Designing a minibinder against a NifU domain protein

How does a small protein grip a surface that is both acidic and aromatic? Carboxylates are costly to strip of water unless they find charged or hydrogen-bonding partners, while aromatic rings favor close, nonpolar packing. Our target, the NIF system FeS cluster assembly NifU C-terminal domain-containing protein, presents both, on helices beside a cysteine-bearing loop.

Here is the target: MTIRNVIEKAIEEYNKYRAPEVEASLVYIGDQEFKVKFSGSFCYTCGFYDYFDDLKIELEDLGLKIEIKEIEEIPEGAIVTFTVKR

And here is our starting minibinder, 94 residues long: MKYRVSVLKSGEEKFDKPVLIAERIFENLEESKEYVEKVLFDILKEVEELDLGKITSIEIKPYPPGRGRMKLFSKYFKDGIPKYRFRWRIKKIN

Structure prediction before any mutation:
Amino acid sequence: MTIRNVIEKAIEEYNKYRAPEVEASLVYIGDQEFKVKFSGSFCYTCGFYDYFDDLKIELEDLGLKIEIKEIEEIPEGAIVTFTVKR
Amino acid sequence: MKYRVSVLKSGEEKFDKPVLIAERIFENLEESKEYVEKVLFDILKEVEELDLGKITSIEIKPYPPGRGRMKLFSKYFKDGIPKYRFRWRIKKIN
Repeated sequence: MTIRNVIEKAIEEYNKYRAPEVEASLVYIGDQEFKVKFSGSFCYTCGFYDYFDDLKIELEDLGLKIEIKEIEEIPEGAIVTFTVKR
Repeated sequence: MKYRVSVLKSGEEKFDKPVLIAERIFENLEESKEYVEKVLFDILKEVEELDLGKITSIEIKPYPPGRGRMKLFSKYFKDGIPKYRFRWRIKKIN
């Protein structure tokens, strides 16, 4: 199973139980990082990081070692950069 | 087969990292689920004491398998925003 397929599987599981409150979509896959857009109807500040952390947890459950590198806030949510450790 | 239960409390600010507030390992899934229930109950008791009975509603949502969240809303907190937010995870290890 390729790393892309693992990331896509994690995003699918993430969205299954959390949409439409938040929905994740893959924006970019690089050599040792990838970017995910998180969008949804949530408008409030408490626990914003939890949504990004939840995807990290999904990925870790599939065997990847992931760190959150950068969080870019956008009007509809955020674009988050994750790094993959081998 | 072992299972690690972890319970996390959301940070108070938008981008604060969550804090691990309970962690324990069990030999079977049923004990792990029972522990989650115990920790959530203990949280409710503690919050009730801290907020002097001001919690107006509780939202618990499971994310099968073995994950979920709990939101606690307070009368004197921002409308529609949970004052306390917790997540749990039962992770198979080995």

Nothing here has been measured; every structure and every effect on binding is a prediction. All substitutions are in the binder, and I mark target residues as such. Each design is made from, and compared with, the best so far, which I call the working design.

1. We begin in the binder's loops, with Lys14 to Thr, Phe15 to Lys and Pro82 to Trp. Lys14 pairs its backbone with target Phe48 and Tyr49 and forms a salt bridge with target Glu73. Phe15 rests against target Phe48 and Ile71, and Pro82 grazes target Cys46. The predicted effect is that binding gets weaker. No reliable complex emerges, so lost aromatic packing is only one possible cause. We keep the starting design.

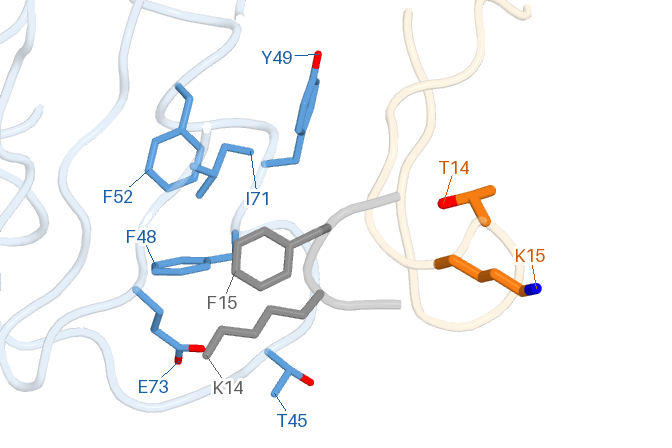
Lys14 to Thr and Phe15 to Lys, overlaid on the earlier pose near target Phe48, Tyr49 and Glu73, with old side chains gray, new ones orange and target residues blue. Dashes in these pictures mark polar contacts in a single prediction; some don't hold up in repeat predictions, and the text doesn't count them.

2. Next come Phe15 to Trp, beside target Phe48, and Arg87 to Pro, on strand 5, where the arginine bridges to target Asp50, Asp53 and Asp54. Predicted binding is far worse than that of the working design. The binder cannot be placed with confidence. Proline may disrupt the strand, or tryptophan may crowd the loop.

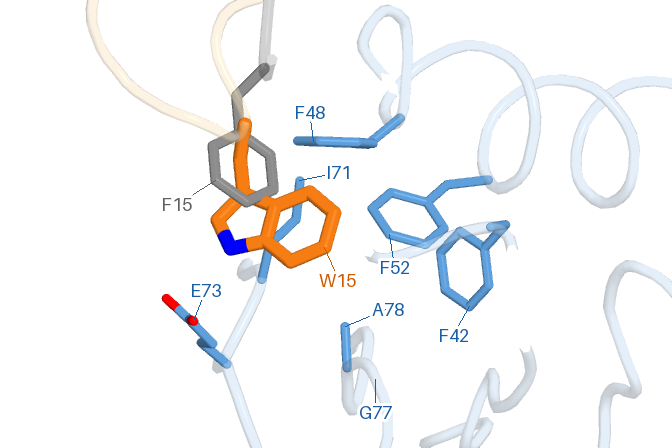
Phe15 to Trp, near target Phe48, Phe52 and Ile71.

3. Now take Arg87 to Asn alone, facing those same aspartates. This variant is expected to keep about the affinity of the working design. Asn87 hydrogen-bonds to target Asp50, and binder Arg69 switches from target Glu21 to target Asp54, perhaps compensating for the lost charge. A tie leaves the working design unchanged.

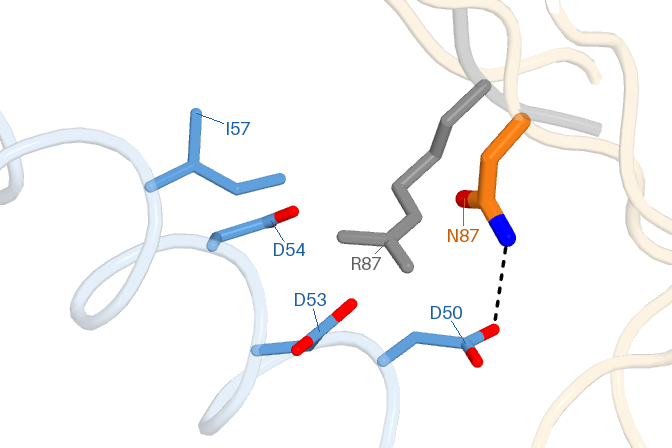
Arg87 to Asn, facing target Asp50, Asp53 and Asp54.

4. Here Lys14 to Leu removes the amine that meets target Glu73, and Arg87 to Asp reverses the charge facing the target's aspartates. In the model, the pair seems to hurt binding. There is no dependable structure to inspect, but repulsion between carboxylates and the missing lysine salt bridge are both plausible causes.

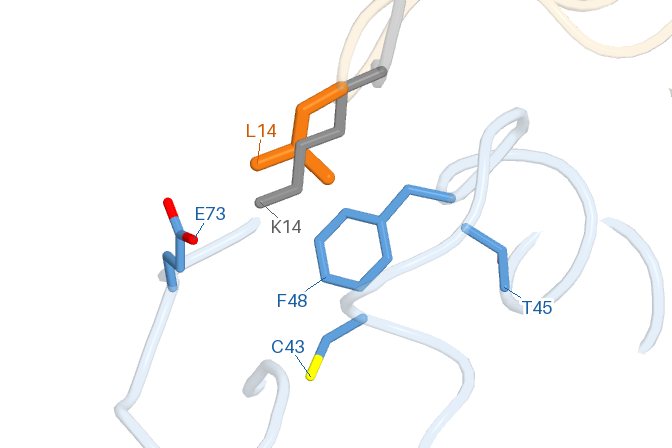
Lys14 to Leu, near target Cys43, Phe48 and Glu73.

5. We try Arg67 to Pro, Arg69 to Ile and Arg85 to His. On strand 4, Arg67 pairs with target Glu58 and Asp61, and Arg69 with target Glu21; on strand 5, Arg85 contacts target Tyr51. Predicted affinity is compromised. The binding geometry is uncertain, though shedding so much positive charge probably suits this acidic surface poorly.

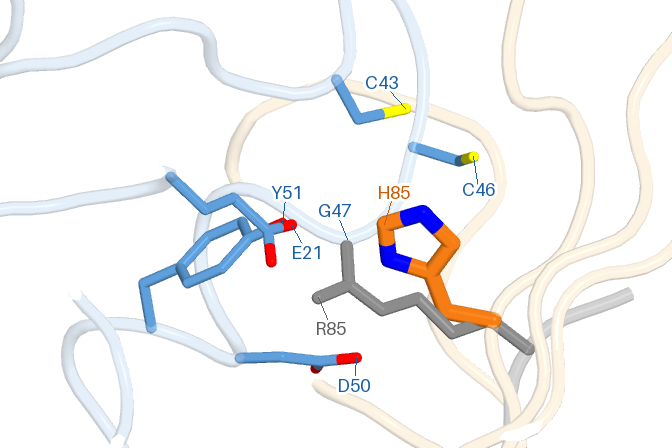
Arg85 to His, near target Cys46, Asp50 and Tyr51.

6. Arg87 to Ala trims the side chain facing the target's aspartates to a methyl group. Binding is expected to get neither stronger nor weaker. Ala87 makes no lasting contact, while binder Arg69 reaches the backbone of target Asp50. For all its salt bridges, Arg87 appears dispensable, perhaps because they barely repay the cost of displacing water.

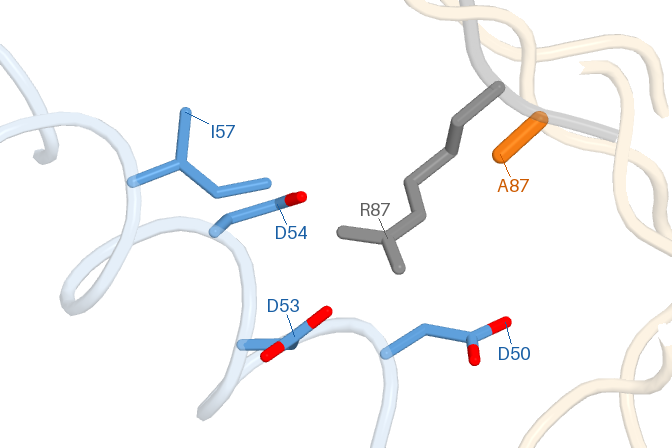
Arg87 to Ala, opposite target Asp50, Asp53 and Asp54.

7. Arg85 to Gln replaces a residue that lies against target Tyr51 and hydrogen-bonds to it. Computed binding is better than that of the working design. Gln85 hydrogen-bonds to the backbone of target Cys46, and binder Arg69 now settles against target Tyr51. A shorter, neutral amide may fit more easily beside the target's loop. We carry it forward.

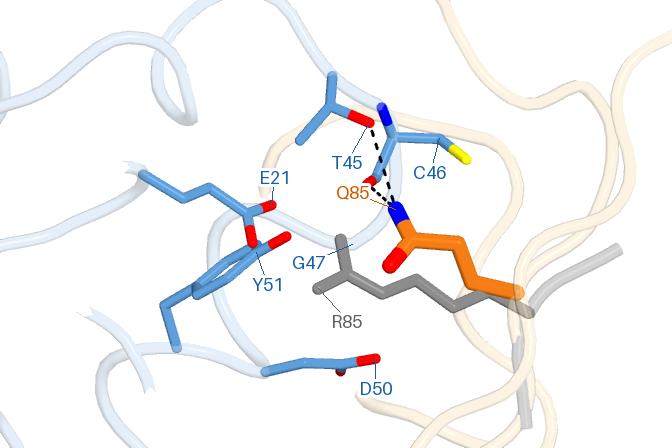
Arg85 to Gln, near target Cys46 and Tyr51.

8. Arg87 to Tyr puts a ring where the arginine pairs with target Asp50, Asp53 and Asp54. This variant is predicted to lose affinity. Tyr87 leans on target Asp50 without a hydrogen bond. Since alanine and asparagine are tolerated in the starting design, I suspect bulk among the carboxylates more than lost charge.

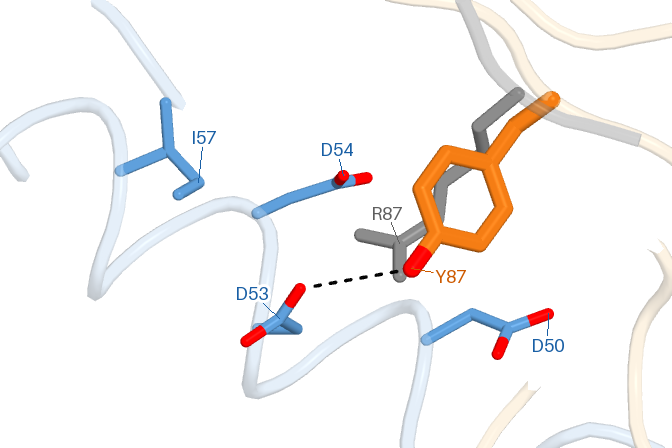
Arg87 to Tyr, beside target Asp50, Asp53 and Asp54.

9. Pro62 to Lys changes a strand 3 residue with no persistent target contact. It seems not to matter for modelled binding. Lys62 only brushes target Tyr17, so its charge apparently finds no partner. We keep the proline.

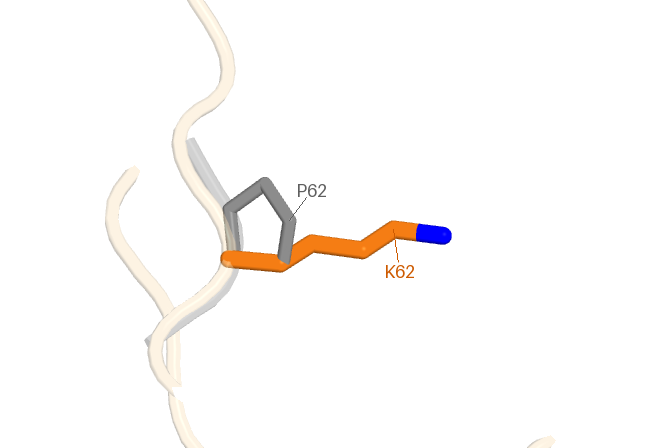
Pro62 to Lys, with no target residue close enough to draw.

10. Now we combine Lys17 to Ser and Arg89 to Val. Binder Lys17, in a loop, lies against target Tyr49; Arg89, on strand 5, covers target Ile57 and pairs with target Asp61. Expected affinity is severely compromised. No trustworthy arrangement is found. The shorter side chains may fail to reach their partners, but we cannot divide the blame.

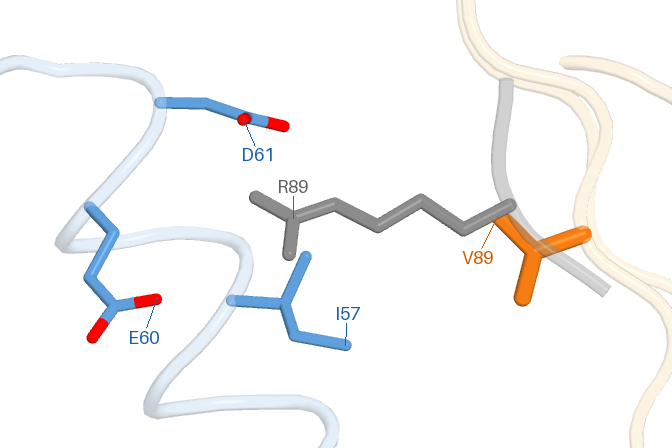
Arg89 to Val, near target Ile57, Glu60 and Asp61.

11. Consider Glu12 to Pro, Glu13 to Gln and Lys78 to Pro, all in loops. Glu12 skims target Cys46, and the others have no regular contact. The predicted effect is that binding gets stronger. Pro12 and Gln13 touch the target's cysteine loop only lightly and Pro78 stays clear, while binder Phe15 shifts from target Ile71 to target Tyr49 and Gln85 gains a hydrogen bond to target Tyr51. Less negative charge or stiffer loops could be responsible. All three join the working design.

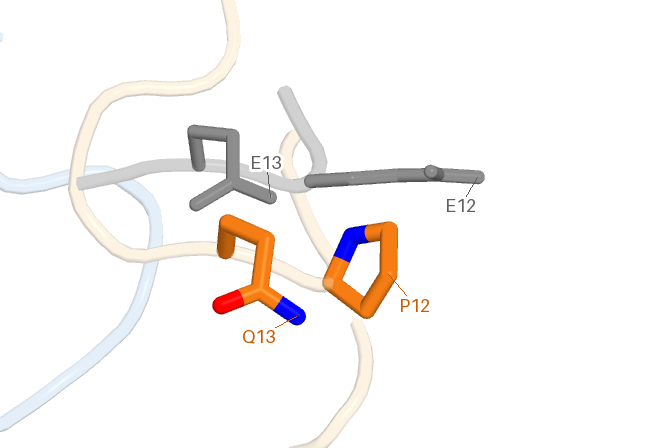
Glu13 to Gln and Glu12 to Pro, with the old binder overlaid on the new pose and no target residue near enough to draw.

12. Pro12 to Trp comes with Lys71 to Arg. The proline grazes target Cys46, and the strand 4 lysine pairs with target Glu21. Modelled binding is far worse than that of the working design. Both contacts survive, but binder Lys14 loses hydrogen bonds to the backbone of target Cys43 and Phe48, gaining one with target Tyr49. The bulky tryptophan may be displacing its own loop.

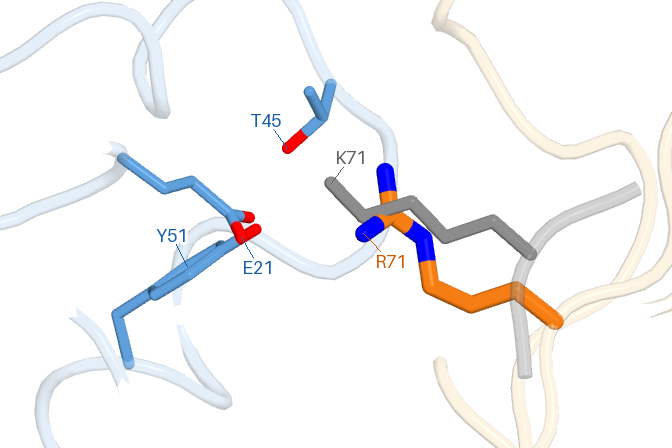
Lys71 to Arg, near target Glu21, Thr45 and Tyr51.

13. We pair Pro82 to Val, where the proline rests on target Thr45, with Arg87 to Asn, opposite the target's aspartates. This variant is predicted to gain affinity. Val82 covers target Thr45 and Cys46, and both Asn87 and Gln85 hydrogen-bond to target Asp50. Asparagine alone is neutral in design 3, which hints at the valine's wider packing, but the background has since changed. We adopt both.

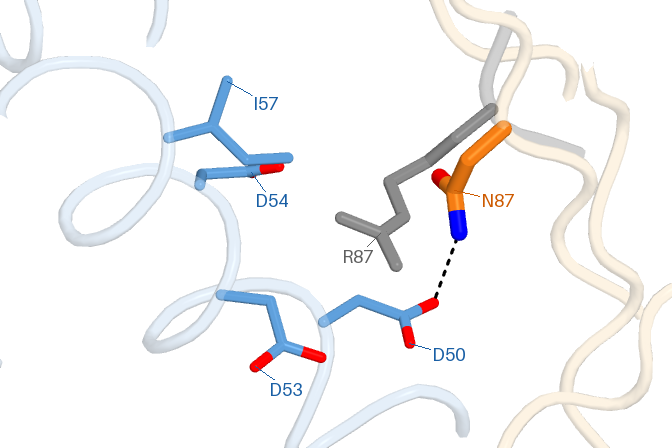
Arg87 to Asn, with target Asp50, Asp53, Asp54 and Ile57.

14. Next are Ser10 to Gln and Phe15 to Asp. Ser10, on strand 1, hydrogen-bonds to target Asp50, and Phe15 nestles against target Phe48 and Tyr49. The pair seems to hurt predicted binding badly. Gln10 lies on target Gly47, Asp15 hydrogen-bonds to target Tyr49, and binder Lys14 loses its backbone pairing with target Phe48. A carboxylate is probably a poor substitute for a ring here, though the lost serine bond may also count.

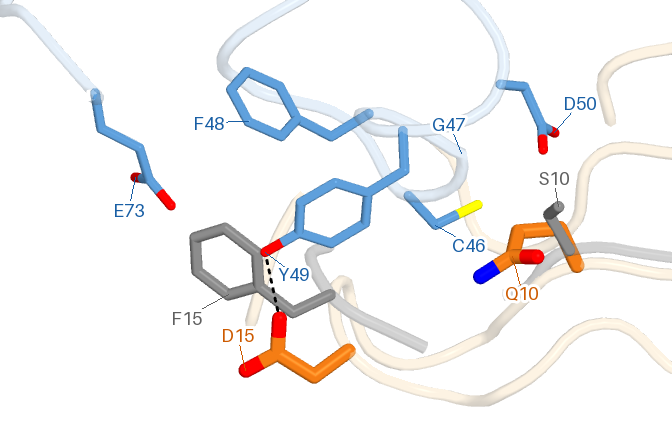
Ser10 to Gln and Phe15 to Asp, near target Gly47, Phe48, Tyr49 and Asp50.

15. Now we make Asp16 to Pro, Lys83 to Glu and Gln85 to Phe. Loop residue Asp16 brushes target Tyr49; on strand 5, Lys83 skims target Cys46 and Gln85 hydrogen-bonds to target Asp50 and Tyr51. Computed affinity is heavily compromised. Phe85 packs against target Gly47, Asp50 and Tyr51 but cannot supply those bonds. Glu83 stays marginal, Pro16 loses touch, and binder Lys14 and Lys17 shed contacts. Unsatisfied polar groups, added negative charge and a distorted loop could each contribute.

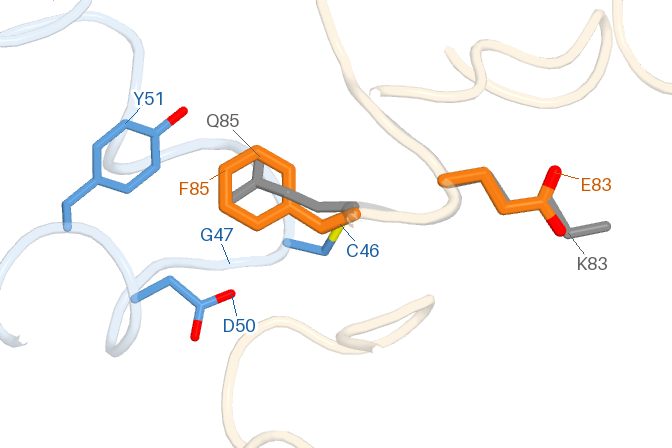
Gln85 to Phe and Lys83 to Glu, near target Cys46, Asp50 and Tyr51.

16. Lys71 to His and Arg89 to Met replace the salt-bridge partners of target Glu21 and Asp61, respectively. The predicted effect is weaker binding. His71 hardly reaches target Glu21 and Tyr51, and Met89 only grazes target Ile57. Both bridges are gone, suggesting that at least one of these long, basic side chains is useful.

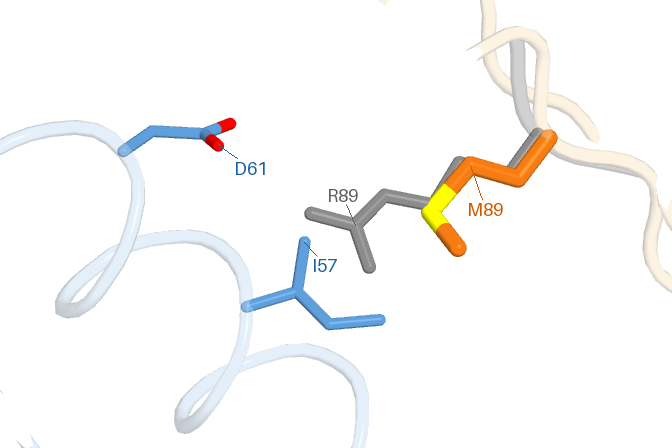
Arg89 to Met, beside target Ile57 and Asp61.

17. Lys14 to His stands alone. The lysine packs against target Cys43 and Phe48, hydrogen-bonds to their backbones and pairs with target Glu73. Predicted binding falls far below that of the working design. His14 still touches target Phe48, but the backbone bonds vanish and the salt bridge becomes a hydrogen bond. Binder Gln85 also lets go of target Tyr51. Histidine presumably lacks the reach and charge to anchor this loop.

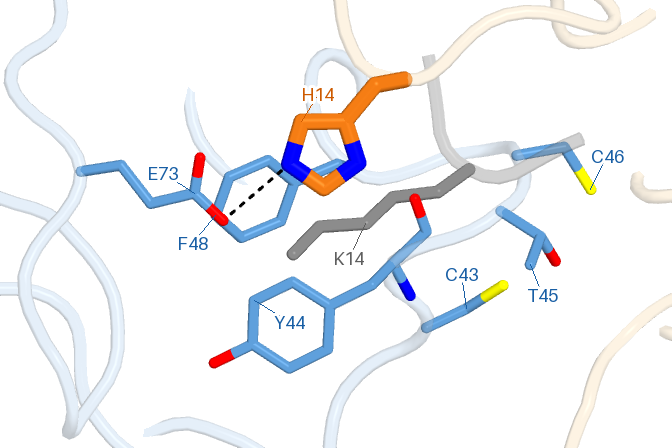
Lys14 to His, near target Cys43, Phe48 and Glu73.

18. Phe15 to Gly removes the ring that meets target Phe48 and Tyr49. This variant is expected to lose affinity. Gly15 scarcely contacts target Tyr49, and binder Lys14 loses its backbone pairing with target Phe48. The ring probably both buries surface and steadies its neighbor.

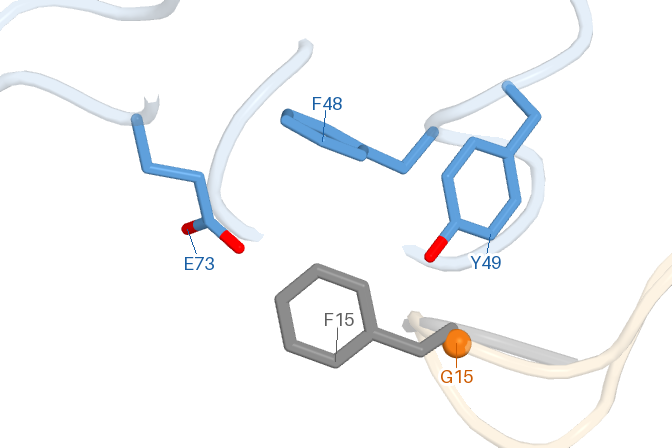
Phe15 to Gly, near target Phe48, Tyr49 and Glu73.

The best overall is design 13, which carries Glu12 to Pro, Glu13 to Gln, Lys78 to Pro, Pro82 to Val, Arg85 to Gln and Arg87 to Asn. Its interface is confidently modelled, and it is predicted to bind far better than the starting design.

Here is its sequence: MKYRVSVLKSGPQKFDKPVLIAERIFENLEESKEYVEKVLFDILKEVEELDLGKITSIEIKPYPPGRGRMKLFSKYFPDGIVKYQFNWRIKKIN

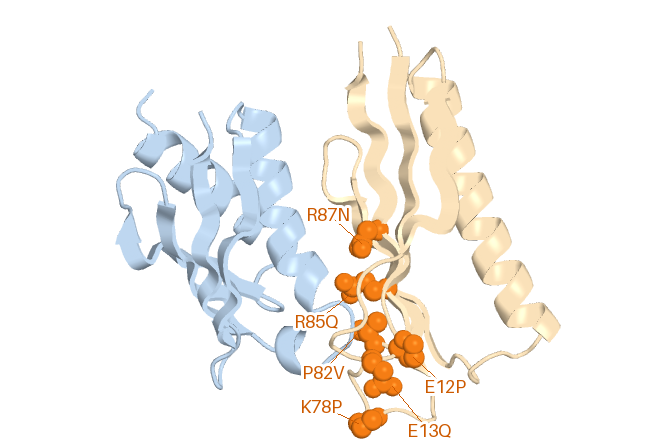
The whole final complex, with the target pale blue, the binder pale orange and side chains that differ from the start as orange spheres.

So what does this target want? The predictions favor a binder loop held against target Phe48 and Tyr49, with a long, positive lysine at position 14 and a phenylalanine at 15. Single substitutions support both. They also favor glutamine at 85, a neutral hydrogen-bonding partner for target Asp50 and Tyr51. On the less direct evidence of combined substitutions, they favor valine at 82 against the target's cysteine loop, uncharged Pro12 and Gln13, and basic side chains at 71 and 89 reaching target Glu21 and Asp61.

Not every target acid needs a salt bridge: binder position 87 accepts alanine or asparagine. The predictions argue against tyrosine there and, more tentatively, against aspartate there, proline in the contacting strands 4 and 5, or bulky rings at 12 and 85. Above all, they discourage changes that loosen the backbone pairing between binder Lys14 and target Phe48.